The target is a bacterial HicB family antitoxin of a type II toxin-antitoxin system.

Target sequence: MRYAYPCELTPEEDGGFSASFPDVPEALTCGDDRAEALAMAEDALAVALGAYVRGREDVPRPGPLQPGQVMVAVPSAVAVELAL

Starting nanobody, numbered sequentially along the chain: QVQLVESGGGLVQPGGSLRLSCAASGFSFSRVILGWFRQDPGKEREFVAALVWSSGVTAYADSVKGRFTISRDNAKNTLYLQMNNPKPEDTAVYYCARSRRGYGVSAEENYDYWGQGTQVTVSS

Predicted starting complex, target first:
């Protein structure tokens, strides 16, 4: 089972990137370059979704991918928790 | 060295407005996320809103979305929380915090520096 969420990368003036998820606002993060921002986004997404599960709240559903966004997959261990 | 000083708390009527300020100093604003949390006595801190300083990208808890606005003033190194249409359940101590980047914005353990808080009381 695959869970993936659209992620917006917003360039910062000094070369870094902000990473945000329209469907999971809690997973907001940033990094020094595109690769770091995406790595941190994956971690932030996993933590945010895990909190929904632990709080017994409805997990946000991913919306459609918009132009300029990238899909970020949820790690397998977290995906198992979401399916239960 | 790192300082986060909240101000602007007080008593407000339901349906009114209040603006909180957080004066920030002692650190570089590159790749910094600042946030607002709130806490009732005896409860865990609750995420309210966060902002990536350099890009201005924001995130809000569902409970405050559309009523509260987070913003910053680069010239004054100050973070704001504009609280419109407050409700009695918004009564809490409000804290300004700086994130430890890379773990998202909603969990308090992601923040390594905290202000001392400012009380907001929404009367009926």
């Amino acid at each position: 089972m695959r869970y993936a969420y659209p992620c917006e990368l917003t360039p910062e003036e000094d070369g870094g990137f902000s990473a945000s998820f329209p469907d999971v606002p809690e997973a907001l993060t940033c990094g020094d370059d595109r690769a770091e921002a995406l790595a941190m986004a994956e971690d932030a997404l996993a933590v945010a979704l895990g909190a929904y599960v632990r709080g017994r709240e409805d997990v946000p559903r991913p919306g459609p991918l918009q132009p300029g966004q990238v899909m970020v997959a949820v790690p397998s261990a977290v995906a198992v928790e979401l399916a239960l | 060295q790192v300082q986060l000083v909240e101000s602007g708390g007080g008593l407000v009527q339901p349906g009114g407005s209040l603006r909180l300020s957080c004066a920030a100093s002692g650190f570089s604003f590159s790749r910094v996320i600042l946030g607002w949390f709130r806490q009732d006595p005896g409860k865990e801190r609750e995420f309210v809103a966060a902002l990536v300083w350099s890009s201005g990208v924001t995130a809000y808890a569902d409970s405050v979305k559309g009523r509260f606005t987070i913003s910053r003033d680069n010239a004054k190194n100050t973070l704001y929380l504009q609280m419109n249409n407050p409700k009695p359940e918004d009564t809490a101590v409000y804290y300004c915090a700086r994130s430890r980047r890379g773990y998202g914005v909603s969990a308090e353990e992601n923040y390594d520096y905290w202000g001392q808080g400012t009380q907001v009381t929404v009367s009926s």

All structures and shifts in binding described here are computed, not measured.

Within the binder, the Y103L change in CDR3 leaves predicted affinity about the same. The tyrosine only grazes target T29, A44 and V47, whereas leucine rests against helical D43 and V47. The closer fit brings no clear benefit, so the starting design remains the parent sequence, the best so far, from which each variant is made.

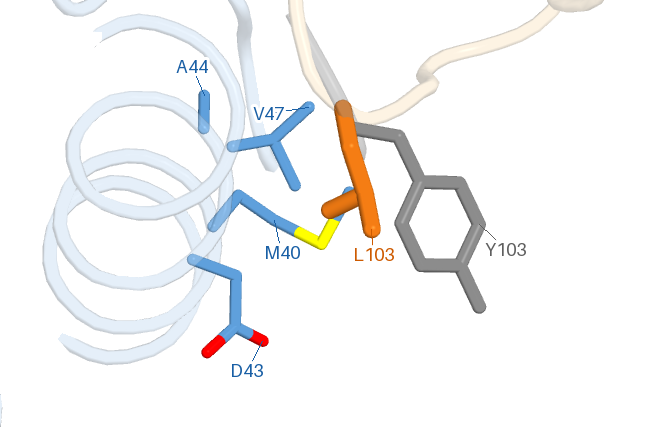
Y103L is shown near target M40, D43, A44 and V47, with the old side chain gray, the new one orange and target residues blue. Here and below, any dashes link polar atoms that lie close in one sampled model; only those that persist from model to model count as bonds in the text.

The binder with A50W and S55E, both in CDR2, should bind far less avidly than the parent sequence. Binder A50 lightly touches target L28, while S55 lies against target E12 and hydrogen-bonds to S18. The variant cannot be placed reliably; repulsion between glutamates and crowding by tryptophan are both plausible causes.

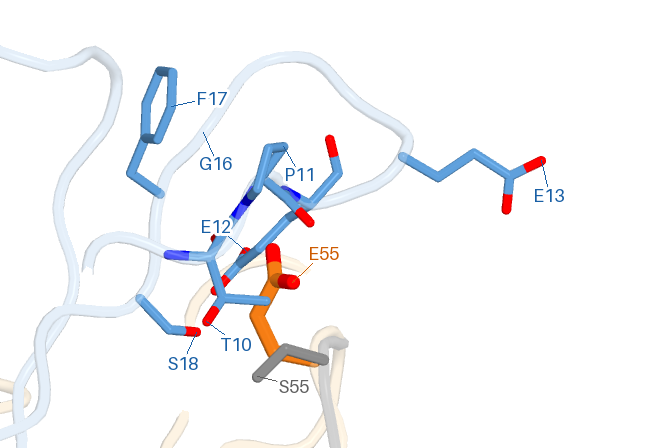
S55E is overlaid on the parent pose near target T10, E12 and S18.

Against the parent sequence, the CDR1 pair R31K and I33L likely loses heavily on binding. Binder R31 forms salt bridges with target E12, D14 and D32, and I33 sits on strand residues T29 and C30. No dependable pose emerges. Lysine keeps the charge but may not span the acids as arginine does, and leucine's different branching may fit the strand poorly.

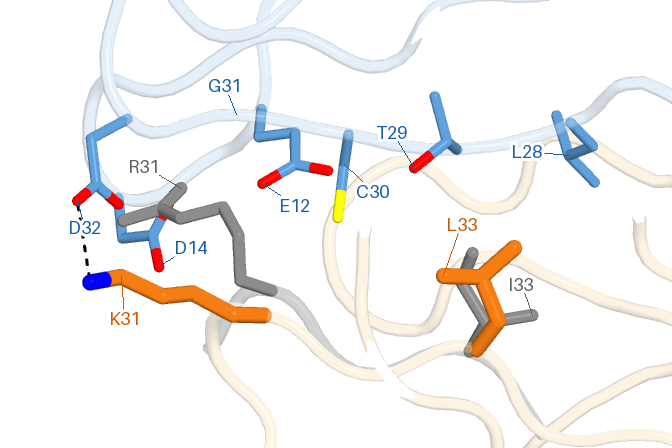
R31K and I33L are shown with target E12, D14, T29, C30 and D32.

Together, I33S and R101D sharply decrease the binder's predicted affinity. In the parent, R101 of CDR3 leans on target C30 and M40 and pairs with D32 and E36. The new contacts are uncertain, but aspartate would face like charges, and serine would give up isoleucine's nonpolar surface.

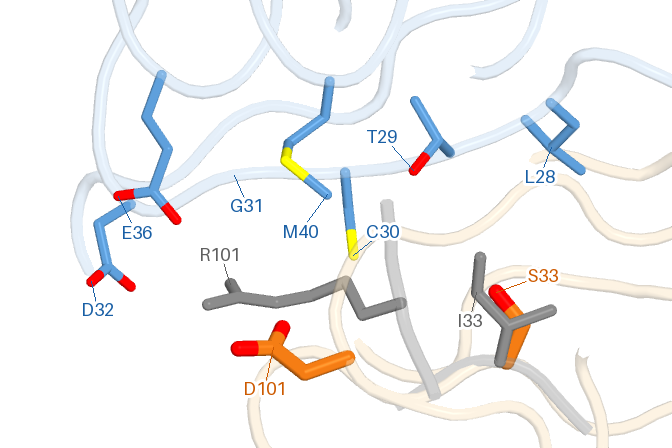
R101D and I33S are shown with target T29, C30, D32, E36 and M40.

With G102S and V105N in CDR3, the binder should hold the target less avidly than the parent sequence does. Their backbone hydrogen bonds, to target T29 and E26 respectively, survive. Asparagine, however, lacks valine's contact with target L28, and binder R31 stops packing against target D32. Lost hydrophobic contact may contribute, although the changes cannot be separated.

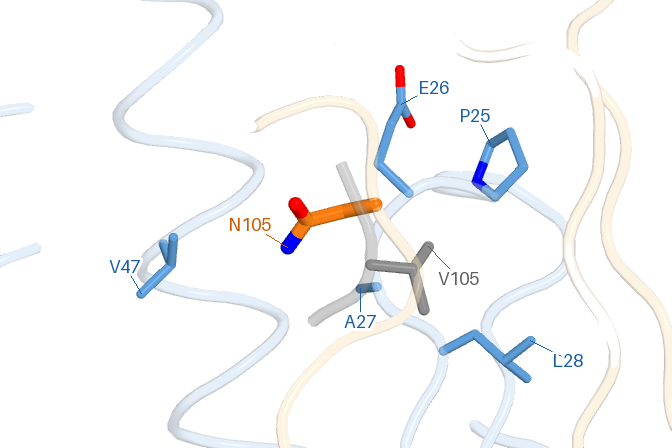
V105N is shown beside target E26, A27 and L28.

G102L with S106N likely loses to the parent sequence by a wide margin. Binder G102 approaches target T29 closely enough for a backbone hydrogen bond, and S106 contacts target E26. The variant has no trustworthy binding geometry, perhaps because leucine finds no room against the strand.

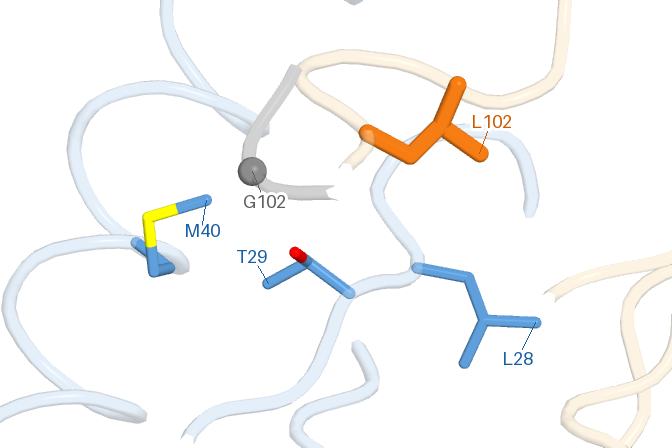
G102L is shown near target L28, T29 and M40.

Within the binder, R31G and G104S decrease modelled affinity. Glycine at 31 forfeits the salt bridges to target E12, D14 and D32, and binder I33 slips off target T29 and C30. Serine at 104, like the glycine before it, only skims the target, apparently offering little compensation.

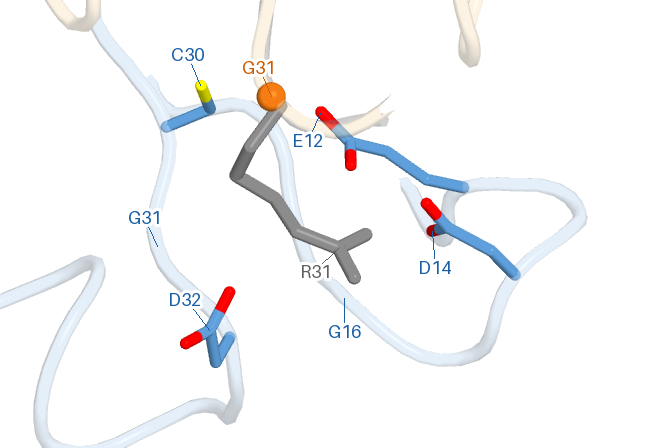
R31G is shown with target E12, D14 and D32.

The binder carrying R31S and G104L should bind less avidly than the parent sequence. Leucine settles against target E26, V47 and A48, and binder Y103 against target A44. Serine cannot maintain arginine's salt bridges, however, and binder A59 and S106 lose their packing. These losses seem to outweigh the added helix contact.

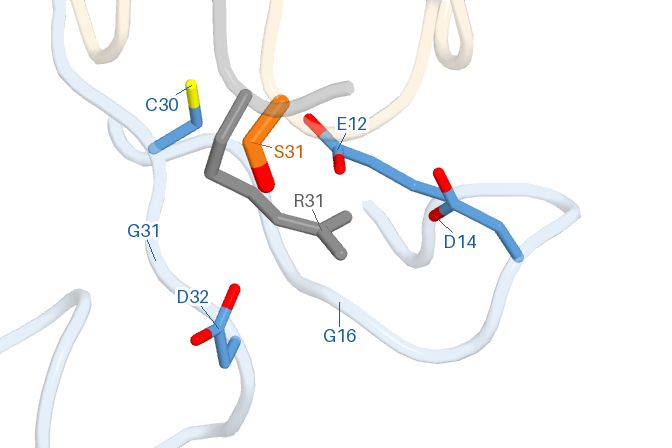
R31S is shown with target E12, D14, C30 and D32.

Against the parent sequence, G102I with S106K likely loses badly on binding. The original residues meet target T29 and E26, respectively; where their replacements sit is unresolved. Lysine might suit the nearby glutamate, so suspicion falls more on a branched side chain crowding position 102.

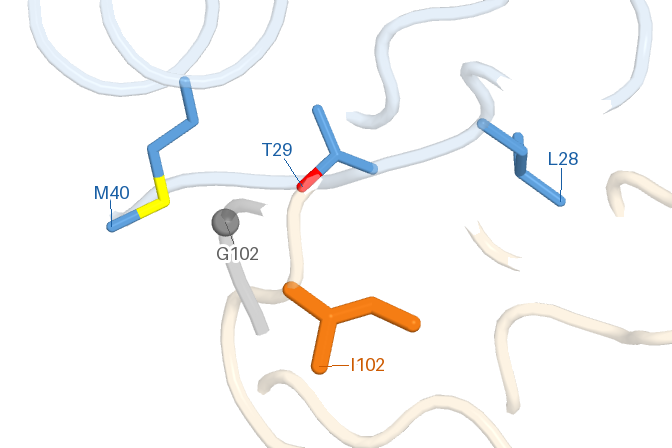
G102I is overlaid on the parent pose near target L28, T29 and M40.

The A59V and Y103W changes greatly reduce the binder's expected affinity. Binder A59 fits against target P25 and L28, while Y103 brushes the target helix. Both replacements are larger and either could obstruct docking, but no reliable complex is available to distinguish them.

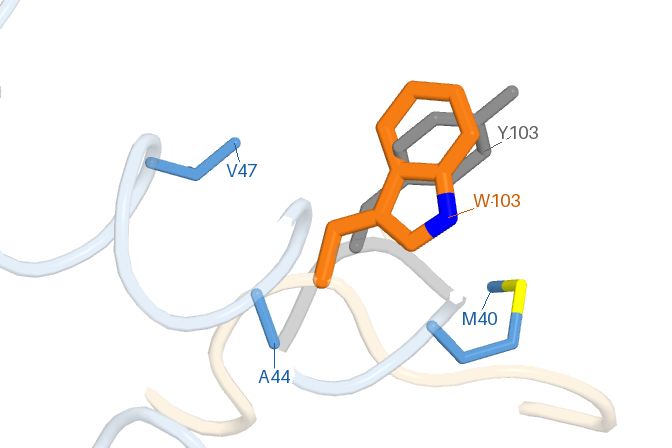
Y103W is shown beside target M40, A44 and V47.

The binder with I33L and S55I should bind much less avidly than the parent sequence. Isoleucine at 55 lacks the hydroxyl suited to hydrogen bonding with target S18, and leucine at 33 reshapes the surface facing target T29 and C30. The pose is again uncertain, and I33L, again paired with another change, cannot be blamed alone.

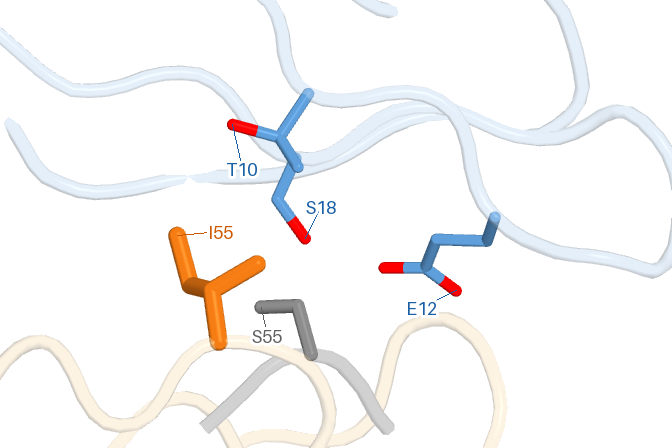
S55I is shown with target T10, E12 and S18.

V57Y with R101A likely falls far behind the parent sequence on binding. Alanine cannot form arginine's salt bridges to target D32 and E36, and tyrosine may be too large for valine's place against target T10, S18 and L28. The model settles on no convincing arrangement.

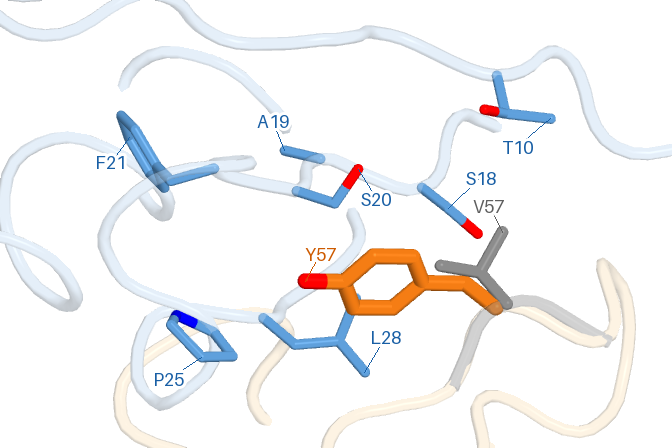
V57Y is overlaid on the parent pose near target T10, S18, S20 and L28.

Within the binder, the S54L change in CDR2 increases predicted affinity. Serine contacts target E12 alone, whereas leucine also reaches loop residue D14. Acidic side chains have nonpolar carbons too, and leucine probably covers these while leaving the carboxylates available to binder R31. This variant becomes the parent sequence.

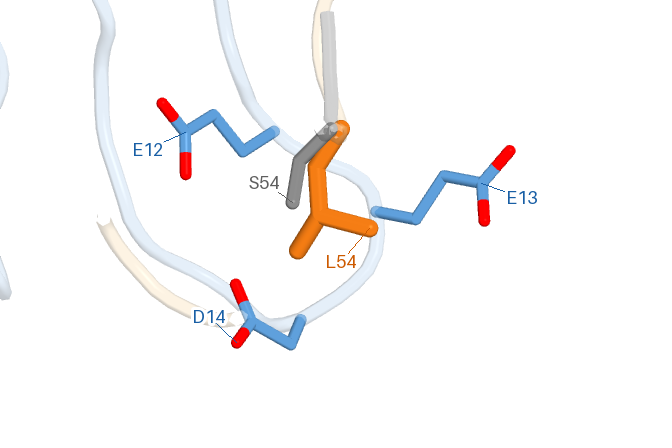
S54L is shown beside target E12, E13 and D14.

With V52L and G102S added, the binder should bind far less avidly than the new parent sequence. Leucine keeps valine's contacts with target S18 and L28 and extends to T29 and C30, which binder I33 ceases to touch. Serine retains the backbone bond to target T29. The leucine may displace its neighbor, though G102S also appears in an earlier unfavorable pair and could share responsibility.

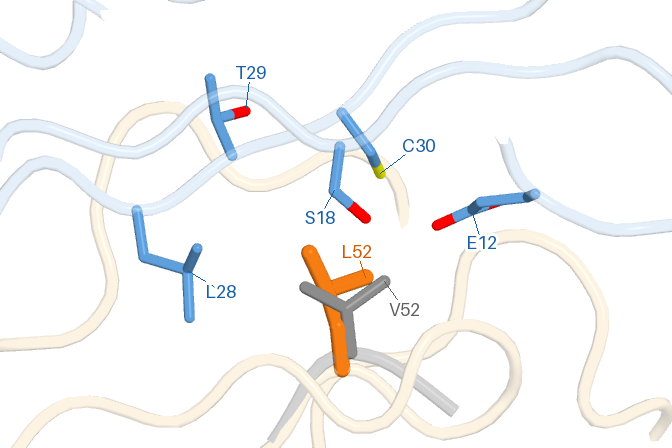
V52L is shown with target S18, L28, T29 and C30.

Against the parent sequence, Y103L with G104D likely wins on binding. Both positions previously make only glancing contact. Now L103 lies against target D43 and A44 and forms a backbone-to-backbone hydrogen bond with target L28, while D104 meets target E26 and A48. Binder R101 gains a backbone bond to target T29, I33 shifts from target T29 and C30 to L28, and V57 leaves target S18.

Since Y103L alone was neutral in the starting design, G104D or the combination probably matters. Charge does not explain an aspartate succeeding beside a glutamate; better seating of CDR3 along the strand might. Both changes join the parent sequence.

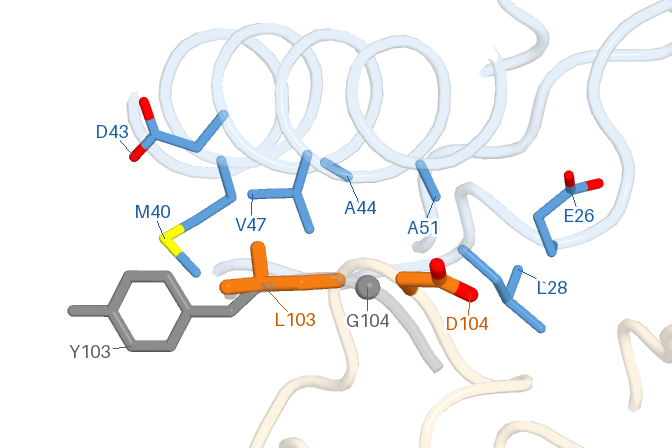
Y103L and G104D are shown with target E26, L28, D43 and A44.

The V57F change markedly decreases the binder's computed affinity. Valine touches target T10 and L28; phenylalanine keeps T10 but exchanges L28 for S20. The ring seems to overshoot a hydrophobic contact that suits a compact side chain, and the change is dropped.

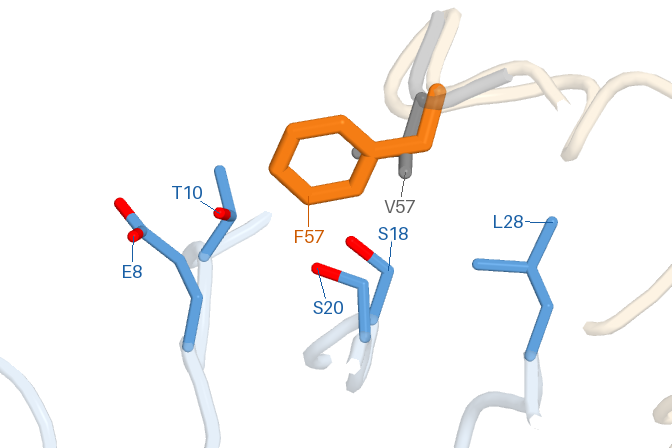
V57F is shown with target T10, S18, S20 and L28.

The binder with T58A and R100Y should bind more avidly than the parent sequence. Binder T58 in CDR2 scarcely reaches target L28, and neither R100 in CDR3 nor either replacement holds a steady contact. Elsewhere, binder V52 gains target C30, and V57 trades target L28 for S18. Direct contacts do not explain the gain, which may reflect loop shape. Both changes are kept.

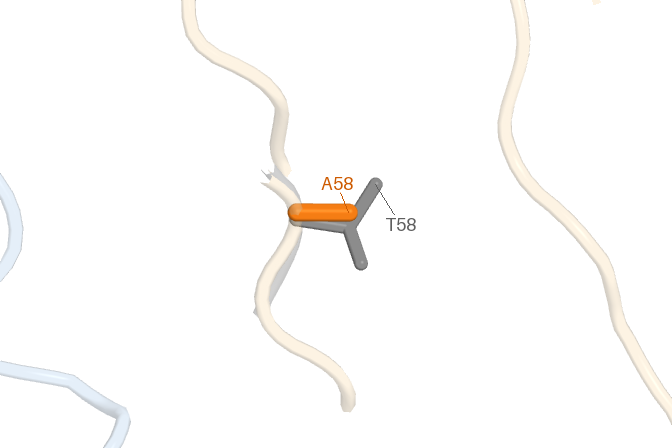
T58A is shown with no target residue close enough to be drawn.

The best design thus combines S54L, T58A, R100Y, Y103L and G104D, and is predicted to bind far better than the starting nanobody.

Final sequence: QVQLVESGGGLVQPGGSLRLSCAASGFSFSRVILGWFRQDPGKEREFVAALVWLSGVAAYADSVKGRFTISRDNAKNTLYLQMNNPKPEDTAVYYCARSYRGLDVSAEENYDYWGQGTQVTVSS

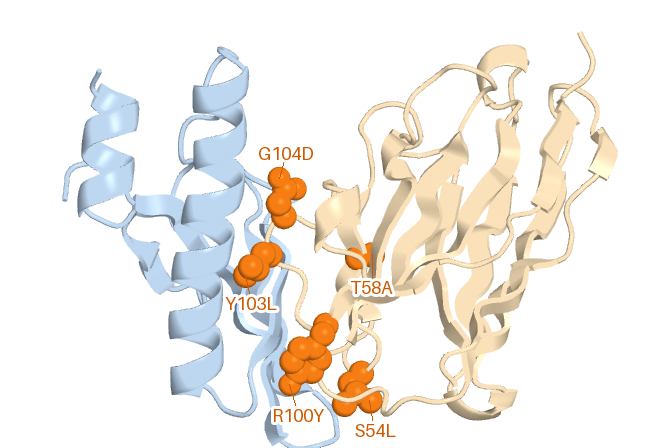
The final complex is shown with the target pale blue, the binder pale orange and side chains that differ from the start as orange spheres.

The predictions favor a binder that meets this target's acids with arginine: R31 for target E12, D14 and D32, and R101 for target D32 and E36. They also favor a CDR3 backbone hydrogen-bonded to target E26, L28 and T29, with glycine at binder position 102, leucine and aspartate together at 103 and 104, and valine at 105. Across the target strands, the preferred binder has branched aliphatic I33, V52 and V57, a small hydrogen-bonding serine at 55, and leucine at 54 reaching toward the acidic loop. Binder A58 and Y100 appear to help indirectly, though only the pair is tested.

The clearest thing to avoid is an aromatic ring at binder position 57. With less certainty, because the evidence comes from paired changes, the predictions also disfavor replacing either interface arginine, altering I33 or S55, giving position 102 a side chain, and adding bulk at 50, 52, 59 or 103.